# Design review: a nanobody against a Thermofilum DUF504 protein

This site on the DUF504 domain-containing protein from Thermofilum sp. poses a mixed chemical problem. A binder must cover hydrophobic helix residues, tryptophan among them, while accommodating an acidic loop and strands bearing basic side chains.

Target sequence: MPSNPLRDLFNRILWDPSIDPSEIIVCYVSRGAPGDREEFYGAQILKVWSRGVDVNIGGKRKYVPFHRIILVKNVKKGKILFKSPRLV

Starting nanobody: QVQLVESGGGLVQAGGSLRLSCAASGSISILYWMGWYRQAPGKERELVAAILSNGDSTYYADSVKGRFTISRDNAKNTVYLQMNSLKPEDTAVYYCAAKAKIGVKIYWGQGTQVTVSS

This is the structural model for those sequences.
Amino acid sequence: MPSNPLRDLFNRILWDPSIDPSEIIVCYVSRGAPGDREEFYGAQILKVWSRGVDVNIGGKRKYVPFHRIILVKNVKKGKILFKSPRLV
Amino acid sequence: QVQLVESGGGLVQAGGSLRLSCAASGSISILYWMGWYRQAPGKERELVAAILSNGDSTYYADSVKGRFTISRDNAKNTVYLQMNSLKPEDTAVYYCAAKAKIGVKIYWGQGTQVTVSS
């Protein structure tokens, strides 16, 4: 099976010791939020699944499917690590 | 400041098992994950297994998948590495390690020798 680039990216964010997870912001579609967008930091990731991630948001576990992810970027270095080809 | 204390290393026959323990103390709320590195003579230190401090996600190096299991006891701030079906190539100094949530800081234990005889 081809690997999902987001699964591979999130596993790197979790386990690559050279990555500062507090520098990673993930933006995703969240209906009802302002602008239908929400964000979380790499340090909030609780588990990486094959098609999504569990994230600690406000002390609660939330599943975010990969197809809702718009952008993953390192805000300190100004680098885009993933940008959805489908979502704007 | 985080202190890590390992225990459980030793000499074991191939096919045998060992369980390593690592107790963390100090400012443990700053930790992102805890885990184990190993270093064999003449080789680079490699991440063997890790577990998130605030989640249930785990990492295993390919060479240990299916044989090693990492677990956590949050009440004791202790991480365990159950090592089964040990092979001579698992011989190394095993270091408990903890990575901070902010930055790239890794806290290290003193290391414990694991020797697997054929």
């Amino acid at each position: 099976m081809p690997s999902n680039p987001l699964r591979d990216l999130f596993n790197r964010i979790l386990w690559d010791p050279s990555i500062d997870p507090s520098e990673i912001i993930v933006c995703y579609v969240s209906r009802g939020a302002p602008g239908d967008r929400e964000e979380f930091y790499g340090a909030q990731i609780l588990k990486v699944w094959s098609r999504g991630v569990d994230v600690n948001i406000g002390g609660k576990r939330k599943y975010v499917p990969f197809h809702r992810i718009i952008l993953v970027k390192n805000v300190k270095k100004g680098k885009i690590l993933f940008k959805s080809p489908r979502l704007v | 400041q985080v202190q890590l204390v390992e225990s459980g290393g030793g000499l074991v026959q191939a096919g045998g098992s060992l369980r390593l323990s690592c107790a963390a103390s100090g400012s443990i709320s700053i930790l992102y994950w805890m885990g184990w590195y190993r270093q064999a003579p003449g080789k680079e230190r490699e991440l063997v297994a890790a577990i998130l401090s605030n989640g249930d996600s785990t990492y295993y190096a390919d060479s240990v998948k299916g044989r090693f299991t990492i677990s956590r006891d949050n009440a004791k701030n202790t991480v365990y590495l159950q090592m089964n079906s040990l092979k001579p190539e698992d011989t190394a100094v095993y270091y408990c390690a903890a990575k901070a949530k902010i930055g790239v800081k890794i806290y290290w234990g003193q290391g414990t020798q694991v020797t697997v005889s054929s």

All structures and binding outcomes here are computed predictions, not assay measurements. Numbering is sequential along each chain rather than by an antibody scheme, and every swap is in the binder.

## K99S/K101M

In CDR3, Lys99 hydrogen-bonds to the target backbone at Asp16 and Ile19 and rests against target Pro17, while Lys101 only grazes the site. The mutant ranks far lower than the starting design, and no reliable binding pose emerges. Serine is probably too short to reach those backbone groups, though the two swaps are not separated.

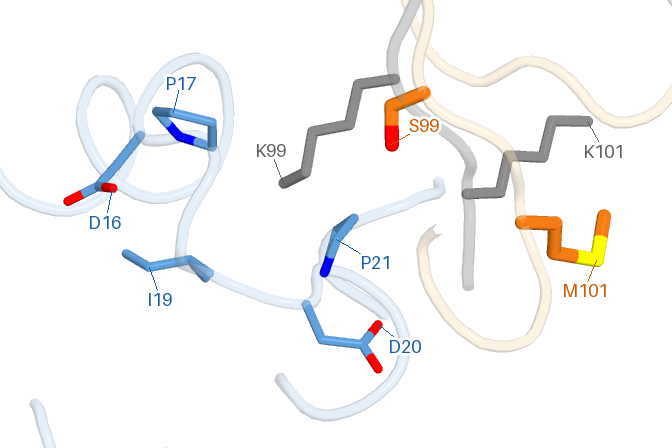
K99S/K101M overlaid on the earlier pose, with old side chains gray, new ones orange, and target Asp16, Pro17, Ile19, Asp20 and Pro21 blue. Only one of the repeated predictions is pictured each time, with dashes for its possible hydrogen bonds; the discussion ignores those that don't recur across predictions.

## Y32F/N54D/G103L

Tyr32 in CDR1 contacts target Leu14, Pro21 and Ala43 and hydrogen-bonds to the target's Gly42 backbone. Binder Asn54 brushes target Leu46, and the binder's Gly103 backbone bonds to target Asp20. Predicted affinity decreases sharply. With no dependable pose, the loss cannot be assigned to one swap.

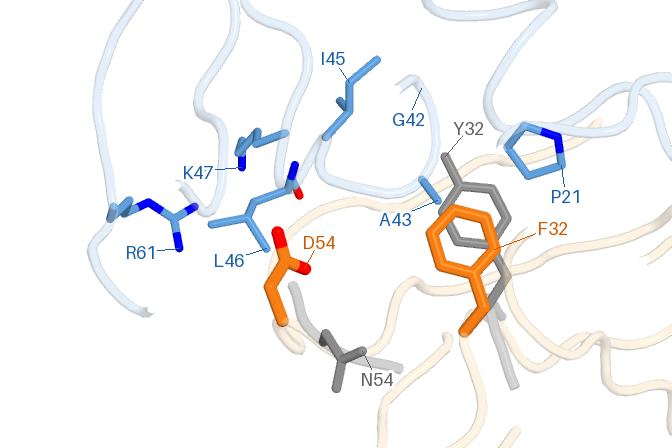
Y32F and N54D overlaid on the earlier pose near target Pro21, Gly42, Ala43 and Leu46.

## L52N/D56N/Y59G

In CDR2, Leu52 lies against target Leu14, Trp15 and Leu46. Binder Asp56 forms a salt bridge with target Arg61, and binder Tyr59 leans on target Trp15. The combination is computed to be strongly unfavorable, leaving its placement uncertain. It plausibly gives up both hydrophobic cover and a charge pair.

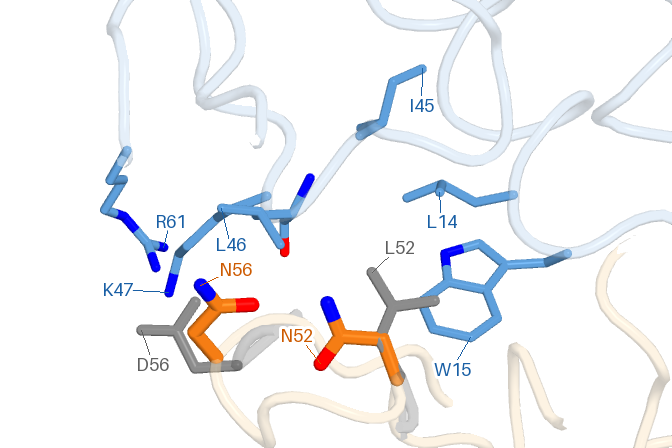
L52N and D56N on the earlier pose beside target Leu14, Trp15, Leu46 and Arg61.

## I51N/G103A/I106W

Binder Ile51 skims target Trp15, Gly103 bonds to target Asp20, and Ile106 sits against target Pro17. This mutant is far inferior by the score and has no convincing pose. Added bulk in CDR3 or a polar residue at position 51 could each be responsible.

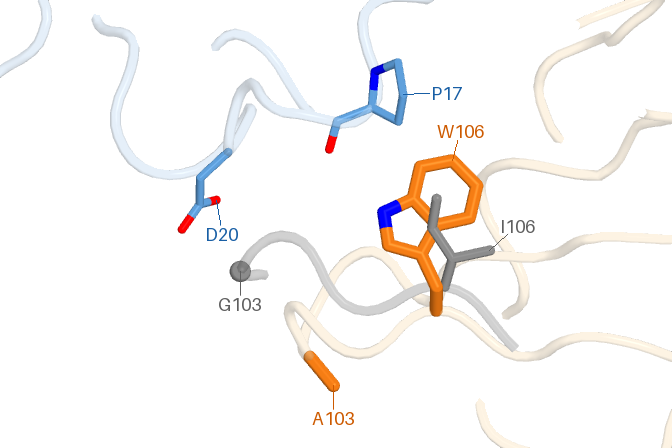
G103A and I106W superimposed on the earlier pose with target Pro17 and Asp20.

## I30S

Ile30 in CDR1 makes no consistent contact with the target. Predicted affinity is essentially unchanged, so the starting design remains the running best. Serine forms no lasting contact either, as suits a position outside the interface.

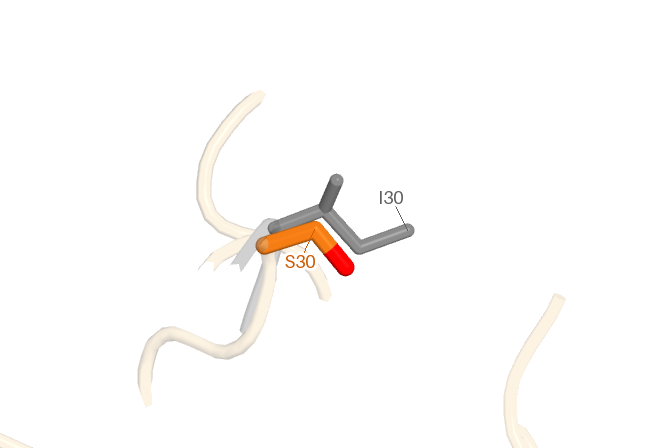
I30S, with no target residue near enough to draw.

## I51R

Ile51 in CDR2 has only marginal contact with target Trp15. The mutant ranks about level with the running best and is not kept. Arginine's contact is equally marginal. Binder Asp56 gains a backbone hydrogen bond with target Leu46, and binder Ser57 shifts from target Lys47 to Trp15, without evident net benefit.

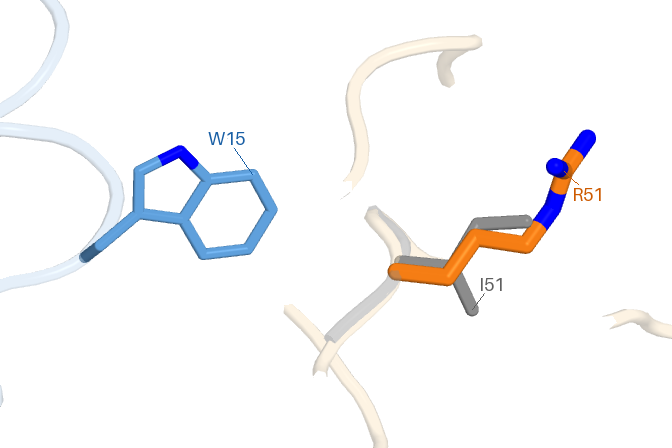
I51R beside target Trp15.

## S57D/K101L/V104T

Ser57 in CDR2 touches target Lys47. In CDR3, Lys101 lies at the fringe of the site, and Val104 meets target Ser18 and Asp20. Predicted affinity increases, and this mutant becomes the running best.

The new Asp57 contacts target Leu14, Trp15 and Lys47 and hydrogen-bonds to the backbone of target Val48. The backbones of binder Asp56 and Asp57 both now pair with that of target Leu46. Binder Leu101 and Thr104 keep their predecessors' contacts. Closer pairing of CDR2 with the target strand is therefore a likely explanation, perhaps helped by an acid near target Lys47, although no mutant isolates S57D.

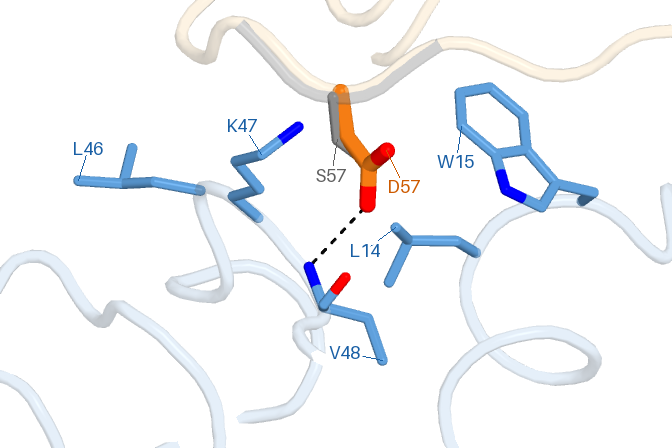
S57D among target Leu14, Trp15, Leu46, Lys47 and Val48.

## Y32R/A50G/D57N

Binder Tyr32 covers target Leu14, Pro21 and Ala43. Binder Ala50 touches target Trp15, and binder Asp57 bonds along the target strand. The mutant ranks far below the new running best, with no trustworthy pose. A charge on a nonpolar patch, a lost methyl group and a neutralized acid are all possible causes.

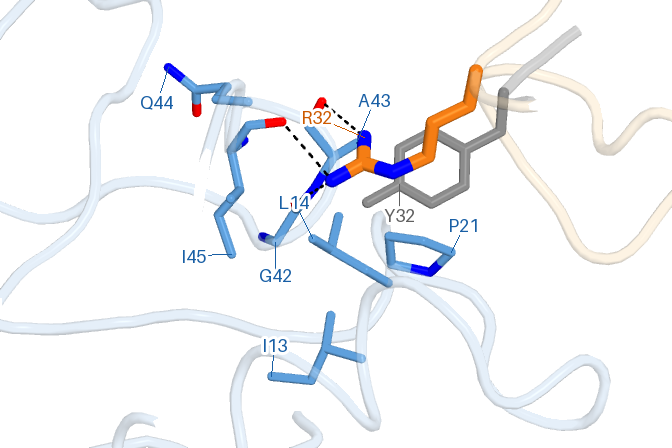
Y32R near target Leu14, Pro21, Gly42 and Ala43.

## L52F/D56P/Y59K

Binder Leu52 and Tyr59 both contact target Trp15, while binder Asp56 engages target Leu46 and Arg61. These swaps are computed to be highly unfavorable, and the complex is unresolved. Proline has neither a backbone NH nor a charge, so it may undo the strand pairing along with the salt bridge. Phenylalanine and lysine may also fit poorly around the tryptophan.

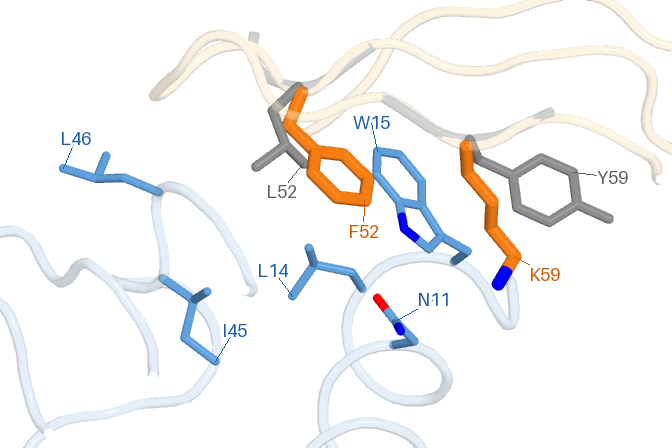
L52F and Y59K laid over the earlier pose near target Leu14, Trp15 and Leu46.

## L52V/D56K/T58I

Binder Leu52 covers the hydrophobic patch, Asp56 pairs with target Arg61, and Thr58 just reaches target Trp15. Predicted affinity decreases steeply, and no pose is well supported. Lysine would be expected to repel the target arginine, and the shorter valine may leave a gap, but neither effect is tested alone.

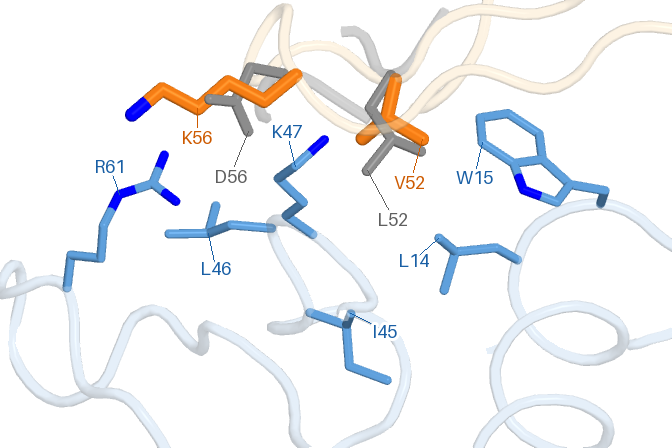
L52V and D56K on the earlier pose with target Leu14, Trp15, Leu46 and Arg61.

## Y59L/G103N/I106Y

Binder Tyr59, Gly103 and Ile106 contact target Trp15, Asp20 and Pro17, respectively. By the score the mutant is greatly inferior, and it cannot be placed reliably. Removing a ring from CDR2 while enlarging CDR3 residues may disturb both parts of the interface.

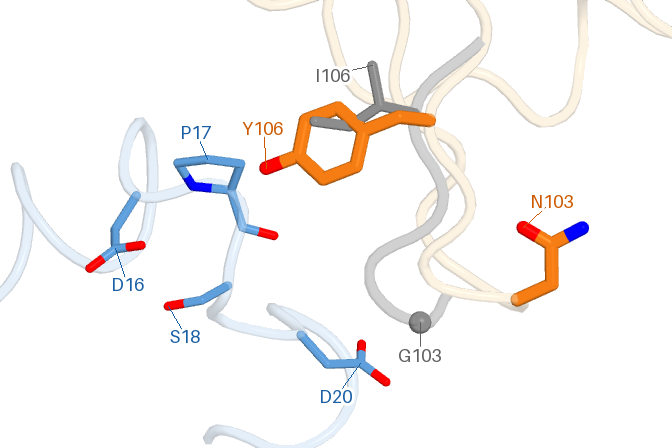
I106Y and G103N overlaid on the earlier pose by target Asp16, Pro17, Ser18 and Asp20.

## G103L

Gly103 in CDR3 hydrogen-bonds through its backbone to target Asp20. This single swap ranks far lower and yields no credible pose. The loop probably needs glycine's backbone freedom or lacks room for a side chain. That would also fit the losses in the earlier mutants carrying leucine, alanine or asparagine here.

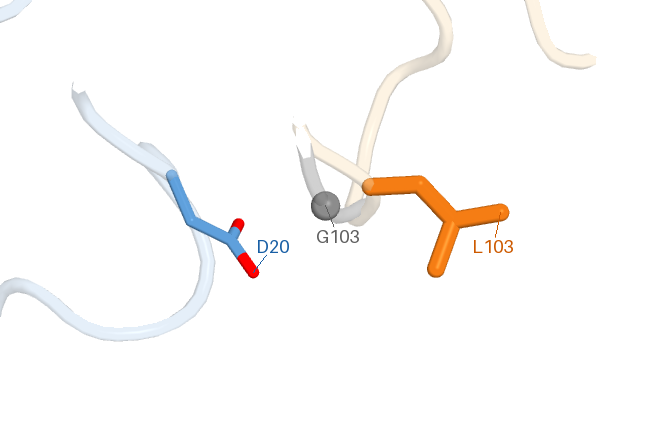
G103L superimposed on the earlier pose next to target Asp20.

## I30S/I102V

Binder Ile30 has no persistent target partner, and Ile102 in CDR3 lightly touches target Asp20 and Ser22. The pair is computed to be favorable, and both swaps join the running best. Serine stays off the interface and valine keeps the same light touch, so the contacts do not explain the gain. The earlier neutral result for I30S points toward I102V, though it came from a different background.

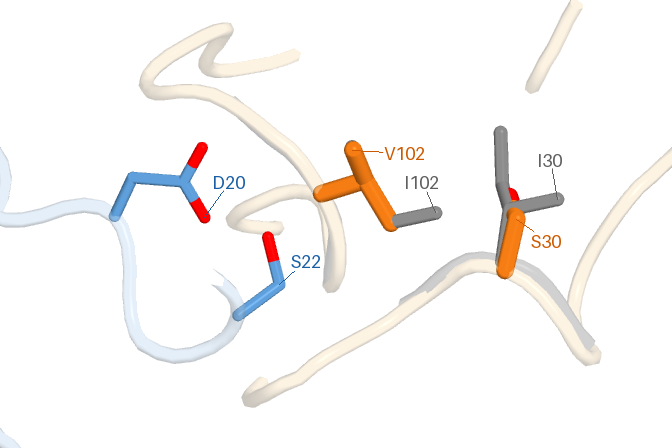
I102V and I30S, with target Asp20 and Ser22.

## V102P

Binder Val102 makes glancing contact with target Asp20 and Ser22. With proline here, predicted affinity decreases greatly and the pose becomes uncertain. Since isoleucine and valine are both accommodated with little contact, the likely cause is proline's constraint on the backbone beside binder Gly103.

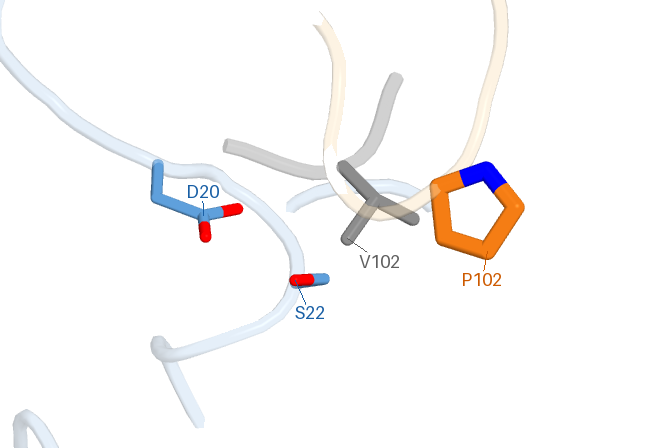
V102P laid over the earlier pose near target Asp20 and Ser22.

## Y32F

In the running best, binder Tyr32 rests on target Leu14, Pro21 and Ala43 but no longer shows its initial hydrogen bond to target Gly42. The mutant ranks higher and is carried forward. Phenylalanine keeps the same contacts, and this nonpolar patch plausibly prefers a ring without an unpaired hydroxyl. The loss with Y32F/N54D/G103L thus probably arose from the other swaps, G103L in particular.

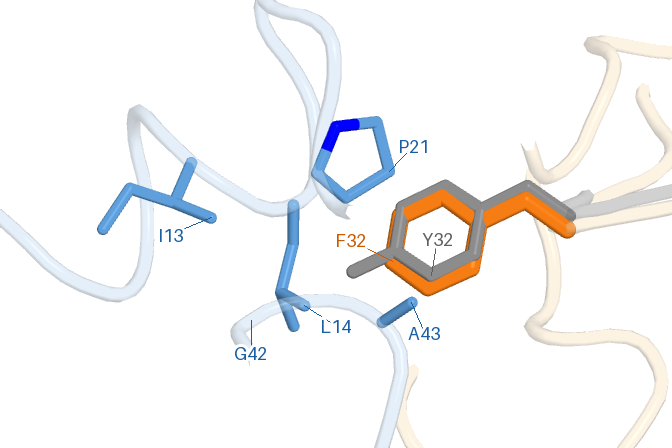
Y32F with target Ile13, Leu14, Pro21, Gly42 and Ala43.

## D56W/K99L/L101K

Binder Asp56 bonds to target Leu46 and Arg61. Binder Lys99 contacts target Pro17 and the Ile19 backbone, and binder Leu101 now sits against target Ala43. The mutant is far inferior by the score, with no dependable pose. Losing the salt bridge and the lysine's hydrogen bond could explain this, as could the charge restored at position 101.

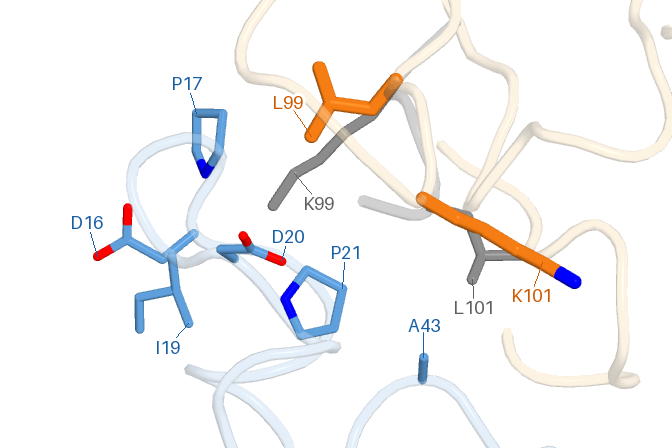
K99L and L101K on the earlier pose near target Pro17, Ile19, Asp20 and Ala43.

## The resulting design: I30S/Y32F/S57D/K101L/I102V/V104T

The overall best is the mutant made by the lone Y32F swap. It ranks far higher than the starting nanobody, and its interface is predicted with confidence.

Final sequence: QVQLVESGGGLVQAGGSLRLSCAASGSISSLFWMGWYRQAPGKERELVAAILSNGDDTYYADSVKGRFTISRDNAKNTVYLQMNSLKPEDTAVYYCAAKALVGTKIYWGQGTQVTVSS

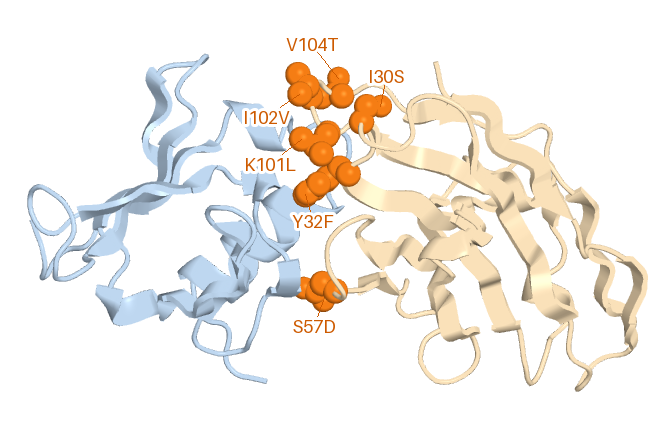
The final complex, with the target pale blue, the binder pale orange and side chains that differ from the start as orange spheres.

## What this target wants

The predictions favor hydrophobic cover for target Leu14 and Trp15, supplied by binder Phe32, Trp33, Ala50, Leu52 and Tyr59. Phenylalanine is preferred to tyrosine at position 32. Binder Trp33, never varied, also hydrogen-bonds to the target's Leu14 backbone.

Along the basic strands, they favor an acidic CDR2, with binder Asp56 and Asp57 pairing with the target's Leu46 backbone and Asp56 bridging to target Arg61. At the acidic loop, they favor binder Lys99 as a hydrogen-bond donor, glycine at 103, and aliphatic or compact side chains at Leu101, Val102, Thr104 and Ile106.

The swaps most clearly predicted to weaken binding are leucine at 103 and proline at 102. Other replacements of binder Gly103, and those of Leu52, Asp56, Tyr59, Lys99 or Ile106, also look risky, although that evidence comes only from combined swaps.